# Mutations in an antibody Fv against a glutaredoxin domain-containing protein

Target, a glutaredoxin domain-containing protein from leotiomyceta: MSMFKRLSGFFTGPSPEEISAAKTKAEALIKENGVVVFSKSYCPYCASTKRSLNKLGANYVLLELNEIDDGRALQSALQELTYQTTVPNIFIQQKHIGGNSELQDIKDELPQLLRGAGALS

Starting Fv, numbered sequentially along each chain: VH: QVQLVQSGAEVKKPGSSVKVSCKASGGTDNFPAASWVRQAPGQGLEYLGYIRPLFGLPNYNEKFKGRVTITADKSTSTAYMELSSLRSEDTAVYYCARRLGLPSDDPQGYEVWGQGTMVTVSS VL: DVVMTQSPLSLPVTLGQPASISCRSSQSLLDDDGDNKLNWFQQRPGQSPRRLIYKGSNRDSGVPDRFSGSGSGTDFTLKISRVEAEDVGVYYCMQHIESERTFGQGTKLEIK

The predicted pose of the binder on its target:
């Protein structure tokens, strides 16, 4: 069962059950944390997002989807939740910001938003 | 595909206020900002400000501070711009502009502009 | 506070000939990622503005390849390789390195 399920996911992408579990996980992360960044470690836009948040001294939860077993399921779940197919996929105070372009467009407001999310010390 | 429809032309007296609406329709829209730009007759484009509807945080051009109020109603996909203490030099076409909803493959998005709203301030 | 200066302000061009519009900013438009926060807009007579170029050099979807943007930092150029009748209008550069966006004065392109 588990080996066939892995082979099925490999050929056709994540199963509906895997996507459903990933939705629950993503929703919990977003609900429980002030800032969540879904990322891929090789992505230049993801690196830009991290630099911007790090420059402000922000605390955030980071998931590198290319480095975790359920990363593909999480990306599919985020697409279903937000209609965004790309990384970075950024949430502040449970609100979907979007990707790096959207984050950079709010750069002047970021310190206030991060403070409101409890993400600055 | 998102379309932006603005409220109709207005004629106002000096000292009064105007409120222009900008409603998004068509397609799926999750917009991070709604921007307002004006253009006096025969003149160039002038930025007024923007709002991010999810956060309720406006940003204004310093020139208009205290006279402009930008708001949004996410439930109706409508942004508003109100300009108070109108003067004759506020006569202009007022445009709204928004980025299209969620990025699919490119977080840069696309910009969509409303048709413009002529506001005439005369005695 | 960022001042955008366009030249020329009026640009009569013969059909089929190239056109070039300059935009200079009072400070660098490069962000921390090395992206130029400079857009070009076209406004045809009686129409709303339309974005042509973003990040200094990237054409927006549906923009003909006769339009190109170049430059970096403080100096930018919009070029039209062969001007067509539909290109008549006013062209604006705009910076968004700061939240308070500012436009250049506009360049009116006309067919002579």
């Amino acid at each position: 069962m588990s080996m066939f399920k892995r082979l099925s996911g490999f050929f056709t992408g994540p199963s509906p059950e895997e996507i459903s579990a990933a939705k629950t996980k993503a929703e919990a992360l977003i609900k429980e944390n002030g800032v969540v960044v879904f990322s891929k470690s090789y992505c230049p836009y993801c690196a830009s997002t991290k630099r911007s948040l790090n420059k402000l001294g922000a605390n955030y939860v980071l998931l590198e989807l290319n480095e975790i077993d359920d990363g593909r399921a999480l990306q599919s779940a985020l697409q279903e939740l937000t209609y965004q197919t790309t990384v970075p996929n950024i949430f502040i105070q449970q609100k979907h910001i979007g990707g790096n372009s959207e984050l950079q467009d709010i750069k002047d407001e970021l310190p206030q938003l991060l403070r409101g999310a409890g993400a600055l010390s | 595909q998102v379309q932006l429809v603005q409220s109709g032309a207005e004629v106002k007296k000096p000292g009064s206020s105007v409120k222009v609406s900008c409603k998004a329709s068509g397609g799926t829209d999750n917009f991070p900002a709604a921007s307002w730009v004006r253009q006096a007759p025969g003149q160039g484009l002038e930025y007024l400000g923007y709002i991010r509807p999810l956060f309720g945080l406006p940003n204004y051009n310093e020139k208009f501070k205290g006279r402009v109020t930008i708001t949004a109603d996410k439930s109706t996909s409508t942004a508003y711009m109100e300009l108070s203490s109108l003067r004759s030099e506020d006569t202009a076409v007022y445009y709204c502009a928004r980025r299209l909803g969620l990025p699919s493959d490119d977080p840069q998005g696309y910009e969509v502009w409303g048709q413009g709203t002529m506001v005439t301030v005369s005695s | 506070d960022v001042v955008m200066t366009q030249s020329p302000l009026s640009l009569p061009v013969t059909l089929g000939q190239p056109a070039s519009i300059s935009c200079r900013s009072s400070q660098s438009l490069l962000d921390d990622d090395g992206d130029n926060k400079l857009n070009w807009f076209q406004q045809r007579p009686g129409q709303s503005p339309r974005r042509l170029i973003y990040k200094g050099s990237n054409r927006d979807s549906g923009v003909p390849d006769r339009f190109s943007g170049s430059g970096s930092g403080t100096d930018f150029t919009l070029k039209i390789s062969r001007v067509e009748a539909e290109d008549v209008g006013v062209y604006y550069c705009m910076q968004h390195i700061e939240s308070e966006r500012t436009f250049g004065q506009g360049t009116k392109l006309e067919i002579k």

All structures and binding outcomes here are predictions, with no experimental measurements behind them.

## Variant 1

In the modelled complex, mutating VL lysine 37 to tyrosine made binding less favorable than in the starting design, which remained the current lead. VL Lys37 had only grazed target Gln104. The variant could not be placed reliably, so the cost of replacing a flexible cation with a bulky ring went unexplained.

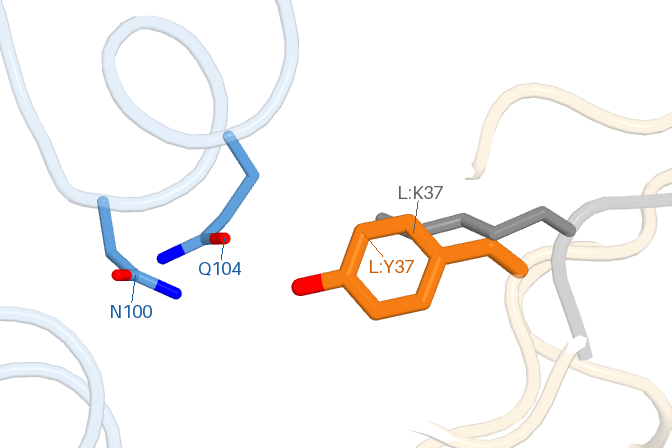
VL lysine 37 (gray) to tyrosine (orange), with target Asn100 and Gln104 (blue). Each close-up shows one of several predicted models, with close polar atoms joined by dashes; a bond that most other predictions lack is treated as absent in the text.

## Variant 2

The mutation of VH arginine 52 to glutamine was predicted to destabilize binding. In CDR-H2, the arginine had hydrogen-bonded to the backbone of target Asp105 and rested against target Asp105 and Ile106. A shorter polar side chain may have covered this patch less well, although the variant's structure was uncertain.

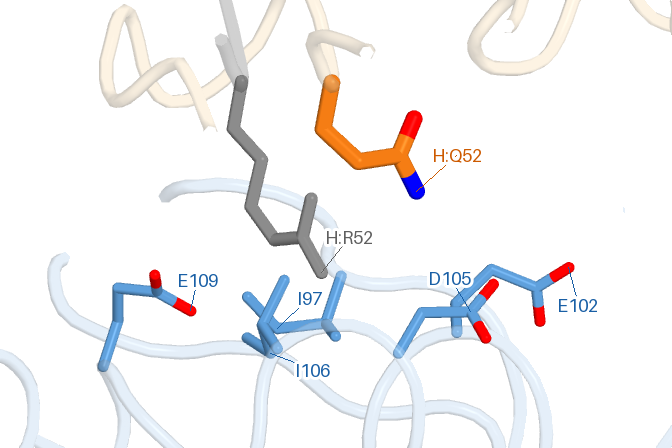
VH arginine 52 to glutamine, with target Glu102, Asp105 and Ile106.

## Variant 3

When VL aspartate 33 was changed to leucine, predicted binding stayed about the same, and the mutation was not kept. The CDR-L1 aspartate had formed a hydrogen bond with target Ser48 and a salt bridge with target Arg51; leucine instead lay against target Pro44, Tyr45 and Ser48. Neighboring VL Asp32 left target Lys55 and took over both polar contacts, which may have cushioned the change.

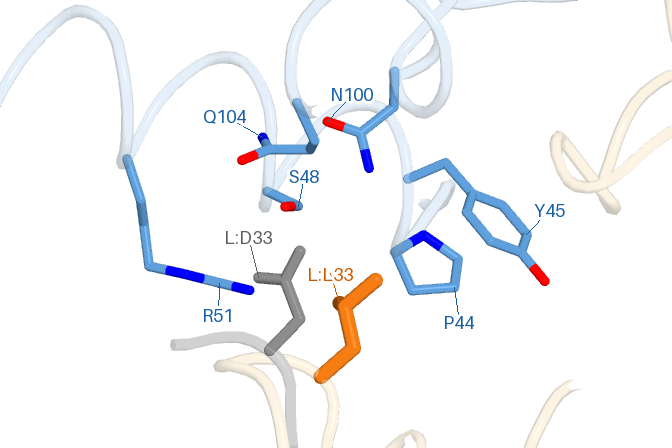
VL aspartate 33 to leucine, with target Pro44, Tyr45, Ser48 and Arg51.

## Variant 4

Versus the current lead, the variant combining VH glutamine 108 to arginine with VL lysine 37 to glutamate was predicted to be the weaker binder. The original residues had made only marginal contact with target Ser101 and Gln104, respectively. Both mutations altered charge, but no dependable structure emerged, and their effects could not be separated.

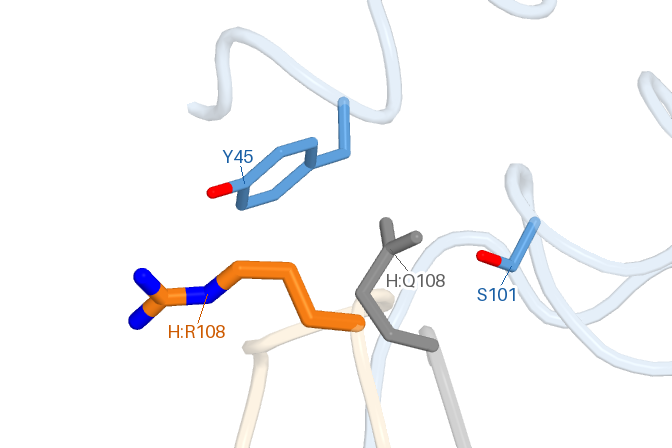
VH glutamine 108 to arginine, with target Tyr45 and Ser101.

## Variant 5

The variant carrying VH proline 103 to tyrosine and VH proline 107 to aspartate was predicted to bind less favorably than the current lead. In CDR-H3, VH Pro103 had sat against target Gln84 and Glu102, and VH Pro107 against target Tyr45. Removing both rigid rings may have loosened the loop, but the new contacts could not be established.

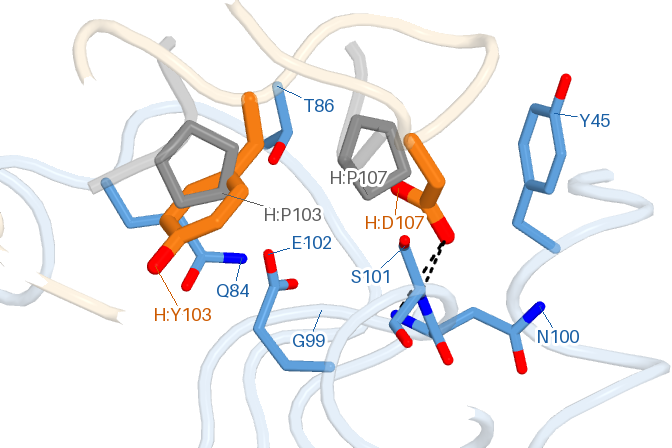
VH proline 103 to tyrosine and proline 107 to aspartate, with target Tyr45, Gln84 and Glu102.

## Variant 6

Together, VH aspartate 106 to histidine and VL histidine 96 to lysine were computed to be destabilizing for binding. VH Asp106 had lacked a persistent target contact, and VL His96, in CDR-L3, had only brushed target Asp105. With the variant's placement uncertain, these sparse contacts did not explain the result.

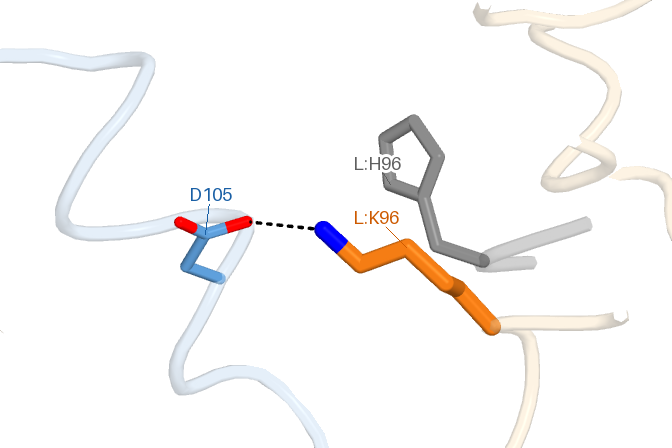
VL histidine 96 to lysine, with target Asp105.

## Variant 7

With VL aspartate 32 changed to tyrosine, predicted binding went down. The CDR-L1 aspartate had formed a salt bridge with Lys55 on a target helix. Neutral tyrosine cannot supply that charge pairing, a plausible reason for the loss, although its own position was unresolved.

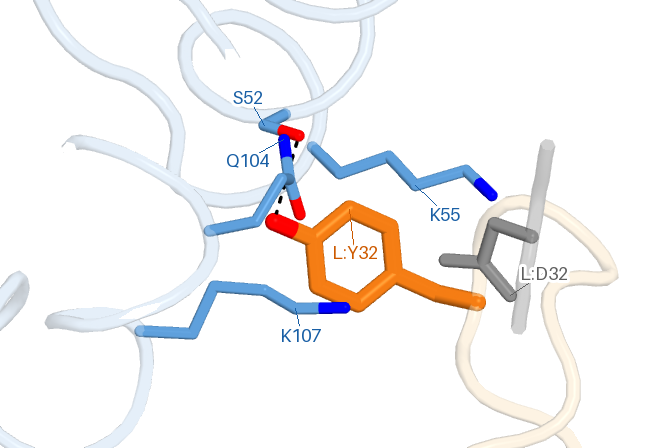
VL aspartate 32 to tyrosine, with target Ser52, Lys55 and Lys107.

## Variant 8

Relative to the current lead, the VH leucine 102 to isoleucine variant was expected to bind more weakly. The CDR-H3 leucine had leaned on target Tyr83. Isoleucine is similarly hydrophobic but branches nearer the backbone, so shape may have mattered here; no trustworthy binding geometry was available to confirm this.

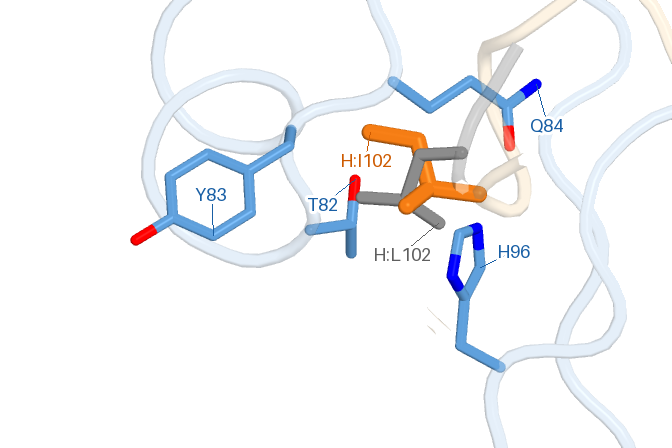
VH leucine 102 to isoleucine, with the variant laid onto the earlier design's pose, beside target Tyr83 and Gln84.

## Variant 9

In the computed complex, VH serine 104 to glutamine gave less favorable binding, and the starting design remained the current lead. The CDR-H3 serine had only skimmed target Thr86. The longer glutamine could not be located with confidence, leaving the cause unclear.

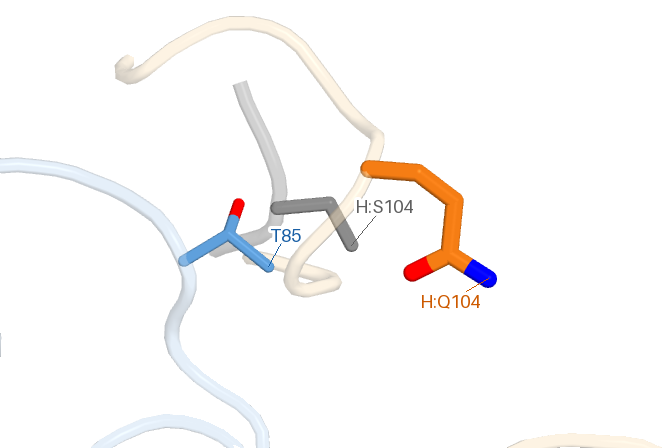
VH serine 104 to glutamine, with target Thr85.

## Variant 10

The pairing of VH proline 103 to asparagine with VH aspartate 105 to proline was predicted to stabilize binding, and this variant became the current lead. VH Pro103 had rested on target Gln84 and Glu102. Asparagine, whose amide both donates and accepts hydrogen bonds, lay along target Gln84 and Thr85, bonding to the backbone of target Tyr83 and Thr85 and to the Thr85 side chain. VH position 105 stayed peripheral, exchanging a faint contact with target Thr86 for one with target Tyr45.

The Fv also shifted, and VH Asn59 replaced VH Tyr50 as a hydrogen-bond partner of target Glu109. The asparagine's network offered a likely explanation, but the new proline may have helped shape the loop, and neither mutation was tested alone.

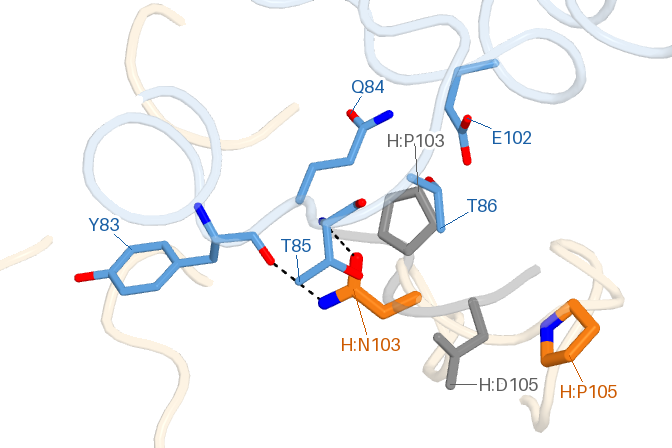
VH proline 103 to asparagine and aspartate 105 to proline, with target Tyr83, Gln84 and Thr85.

## Variant 11

When VH arginine 52 was mutated to isoleucine, predicted binding went up, and the mutation was carried forward. In the current lead the arginine had lain against target Glu102, whereas isoleucine nestled against target Ile106 and Glu109. The Fv moved again: VH Asn30 gained hydrogen bonds to the backbone of target His96 and Ile97, and VH Tyr50 regained its bond to target Glu109, while VL Lys37 and His96 lost polar contacts with target Asp105.

Given the earlier result with glutamine, hydrophobic contact with target Ile106 seemed a better explanation than simple removal of arginine, though the two mutations were made in different backgrounds.

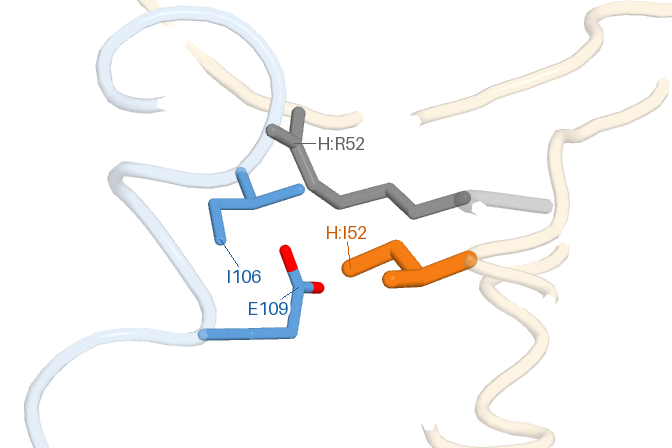
VH arginine 52 to isoleucine, with the old binder laid onto the new pose, beside target Ile106 and Glu109.

## Variant 12

Against the current lead, the VH aspartate 106 to glycine variant was predicted to be the weaker binder. Neither residue engaged the target consistently, yet VH Asn30 and Leu54 lost contacts with target Ile97, as did VH Asn103 with target Gln84. Aspartate may have supported the conformation of CDR-H3, which would also fit the earlier paired variant with histidine here.

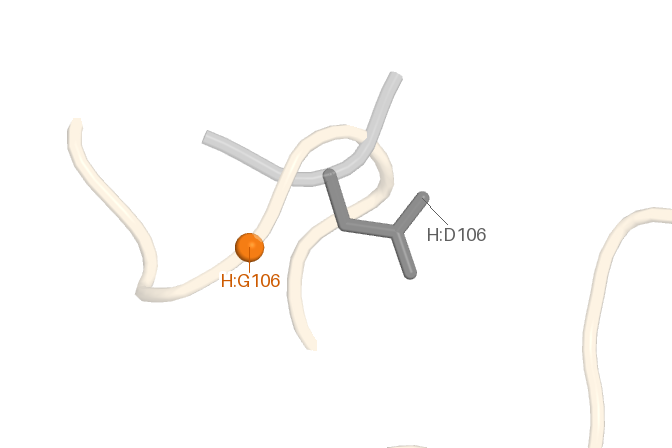
VH aspartate 106 to glycine, with no target residue near enough to be drawn.

## Variant 13

The variant with VH asparagine 30 to aspartate and VH glycine 101 to lysine was predicted to bind far less favorably than the current lead. In CDR-H1, VH Asn30 had hydrogen-bonded to the backbone of target His96 and Ile97; aspartate made no lasting contact, perhaps because its carboxylate cannot donate hydrogen bonds. Lysine pressed against target Glu102, which glycine had scarcely reached, but adjacent VH Leu102 and Asn103 lost contact with target Gln84. Either mutation, or both, could have been responsible.

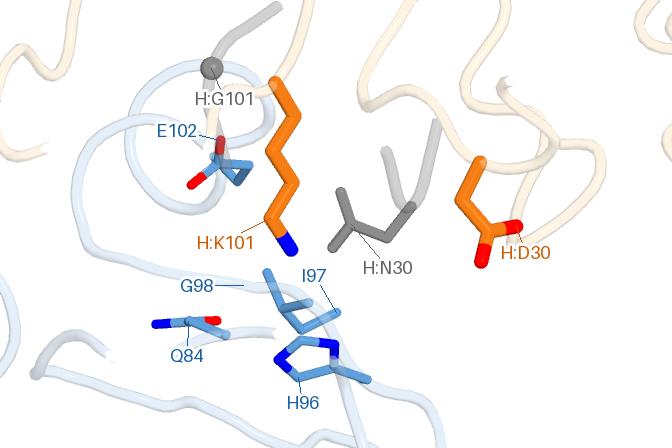
VH asparagine 30 to aspartate and glycine 101 to lysine, with target Gln84, His96, Ile97 and Glu102.

## Variant 14

The mutation of VH glutamine 108 to aspartate was computed to be stabilizing for binding and joined the current lead. Glutamine had made only glancing contact with target Ser101, whereas aspartate hydrogen-bonded to it. VH Leu102 gained a backbone hydrogen bond to target Thr86 and contact with target Gly98, and VH Phe55 reached target Ile92. The short hydrogen-bond acceptor may have seated CDR-H3 more firmly.

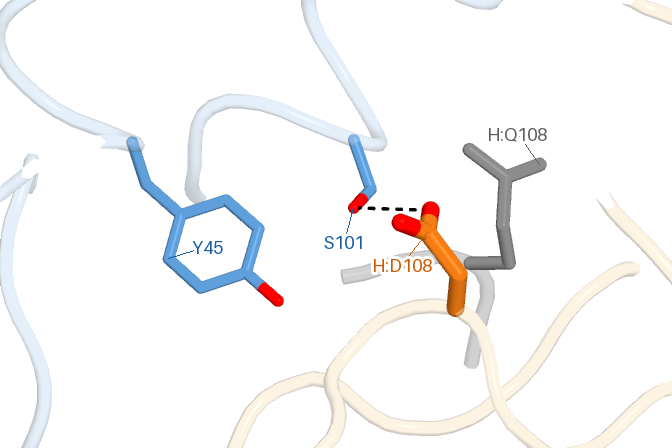
VH glutamine 108 to aspartate, with target Tyr45 and Ser101.

## Variant 15

On changing VH proline 32 to leucine, predicted binding fell, and the current lead was retained. Both residues at this CDR-H1 position lay against target Glu102, while VL Asp33 lost its close fit against target Ser48. Proline's rigidity may have mattered, but the contacts gave no clear explanation.

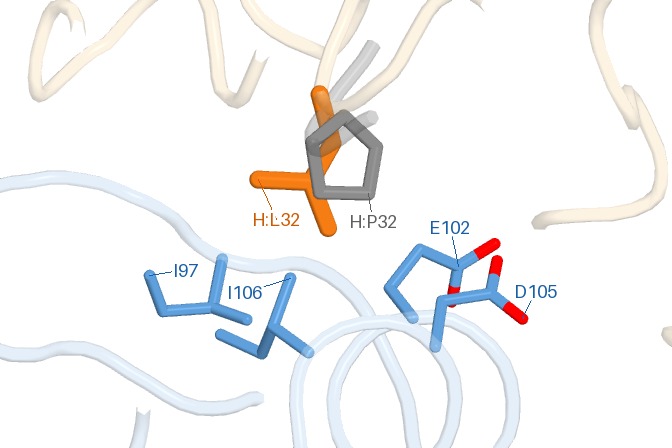
VH proline 32 to leucine, with target Ile97, Glu102 and Ile106.

## Variant 16

Versus the current lead, which now carried VH Asp108, the VH aspartate 106 to glycine variant was again predicted to bind more weakly. Aspartate had lightly touched target Tyr45, and glycine made no sustained contact. The contacts that VH Phe55 and Leu102 had gained in variant 14 disappeared, again suggesting an indirect structural role for VH Asp106.

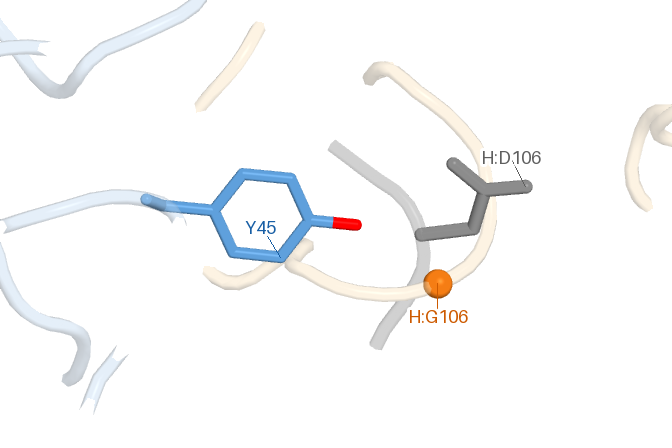
VH aspartate 106 to glycine, with target Tyr45.

## Final design and target preferences

The best design was variant 14, carrying four VH mutations: arginine 52 to isoleucine, proline 103 to asparagine, aspartate 105 to proline and glutamine 108 to aspartate. It was predicted to bind far better than the starting design, with moderate confidence in the modelled interface.

Final sequence: VH: QVQLVQSGAEVKKPGSSVKVSCKASGGTDNFPAASWVRQAPGQGLEYLGYIIPLFGLPNYNEKFKGRVTITADKSTSTAYMELSSLRSEDTAVYYCARRLGLNSPDPDGYEVWGQGTMVTVSS VL: DVVMTQSPLSLPVTLGQPASISCRSSQSLLDDDGDNKLNWFQQRPGQSPRRLIYKGSNRDSGVPDRFSGSGSGTDFTLKISRVEAEDVGVYYCMQHIESERTFGQGTKLEIK

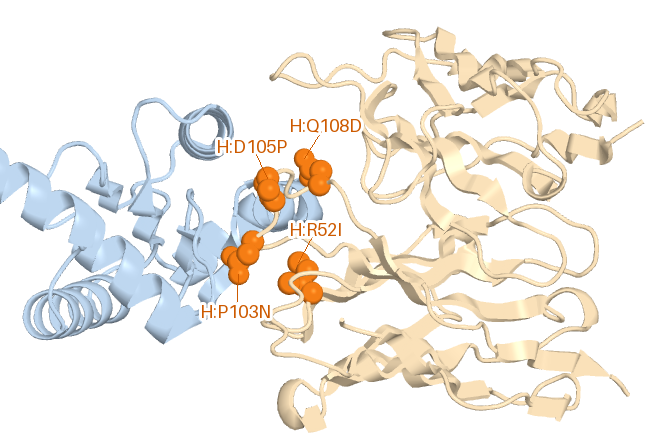
The whole final complex, with the target in pale blue, the binder in pale orange and side chains that differ from the start as orange spheres.

The predictions favored a hydrophobic CDR-H2, with VH Ile52 against target Ile106, VH Phe55 against target Ile92, Ile97 and Leu113, and VH Leu57 against target Leu113. Around it, they favored short hydrogen-bonding side chains: VH Asn103 (introduced with VH Pro105) at the target's Tyr83 to Thr85 loop, VH Asn30 at the backbone of target His96, and VH Asp108 at target Ser101. Complementary charges paired VH Arg99 with target Glu102 and Asp105, and VL Asp32 and Asp33 with target Lys55 and Arg51, although leucine was tolerated at VL position 33. VH Tyr50 and Asn59 bonded to target Glu109, and VL Ser99 to target Asp108; like VH Phe55, Leu57 and Arg99, these were never mutated.

The predictions disfavored glutamine at VH 52 or 104, leucine at VH 32, isoleucine in place of VH Leu102, tyrosine at VL 32 or 37, and glycine at VH 106, despite that position's scant target contact. Aspartate at VH 30 combined with lysine at VH 101 carried the largest predicted penalty.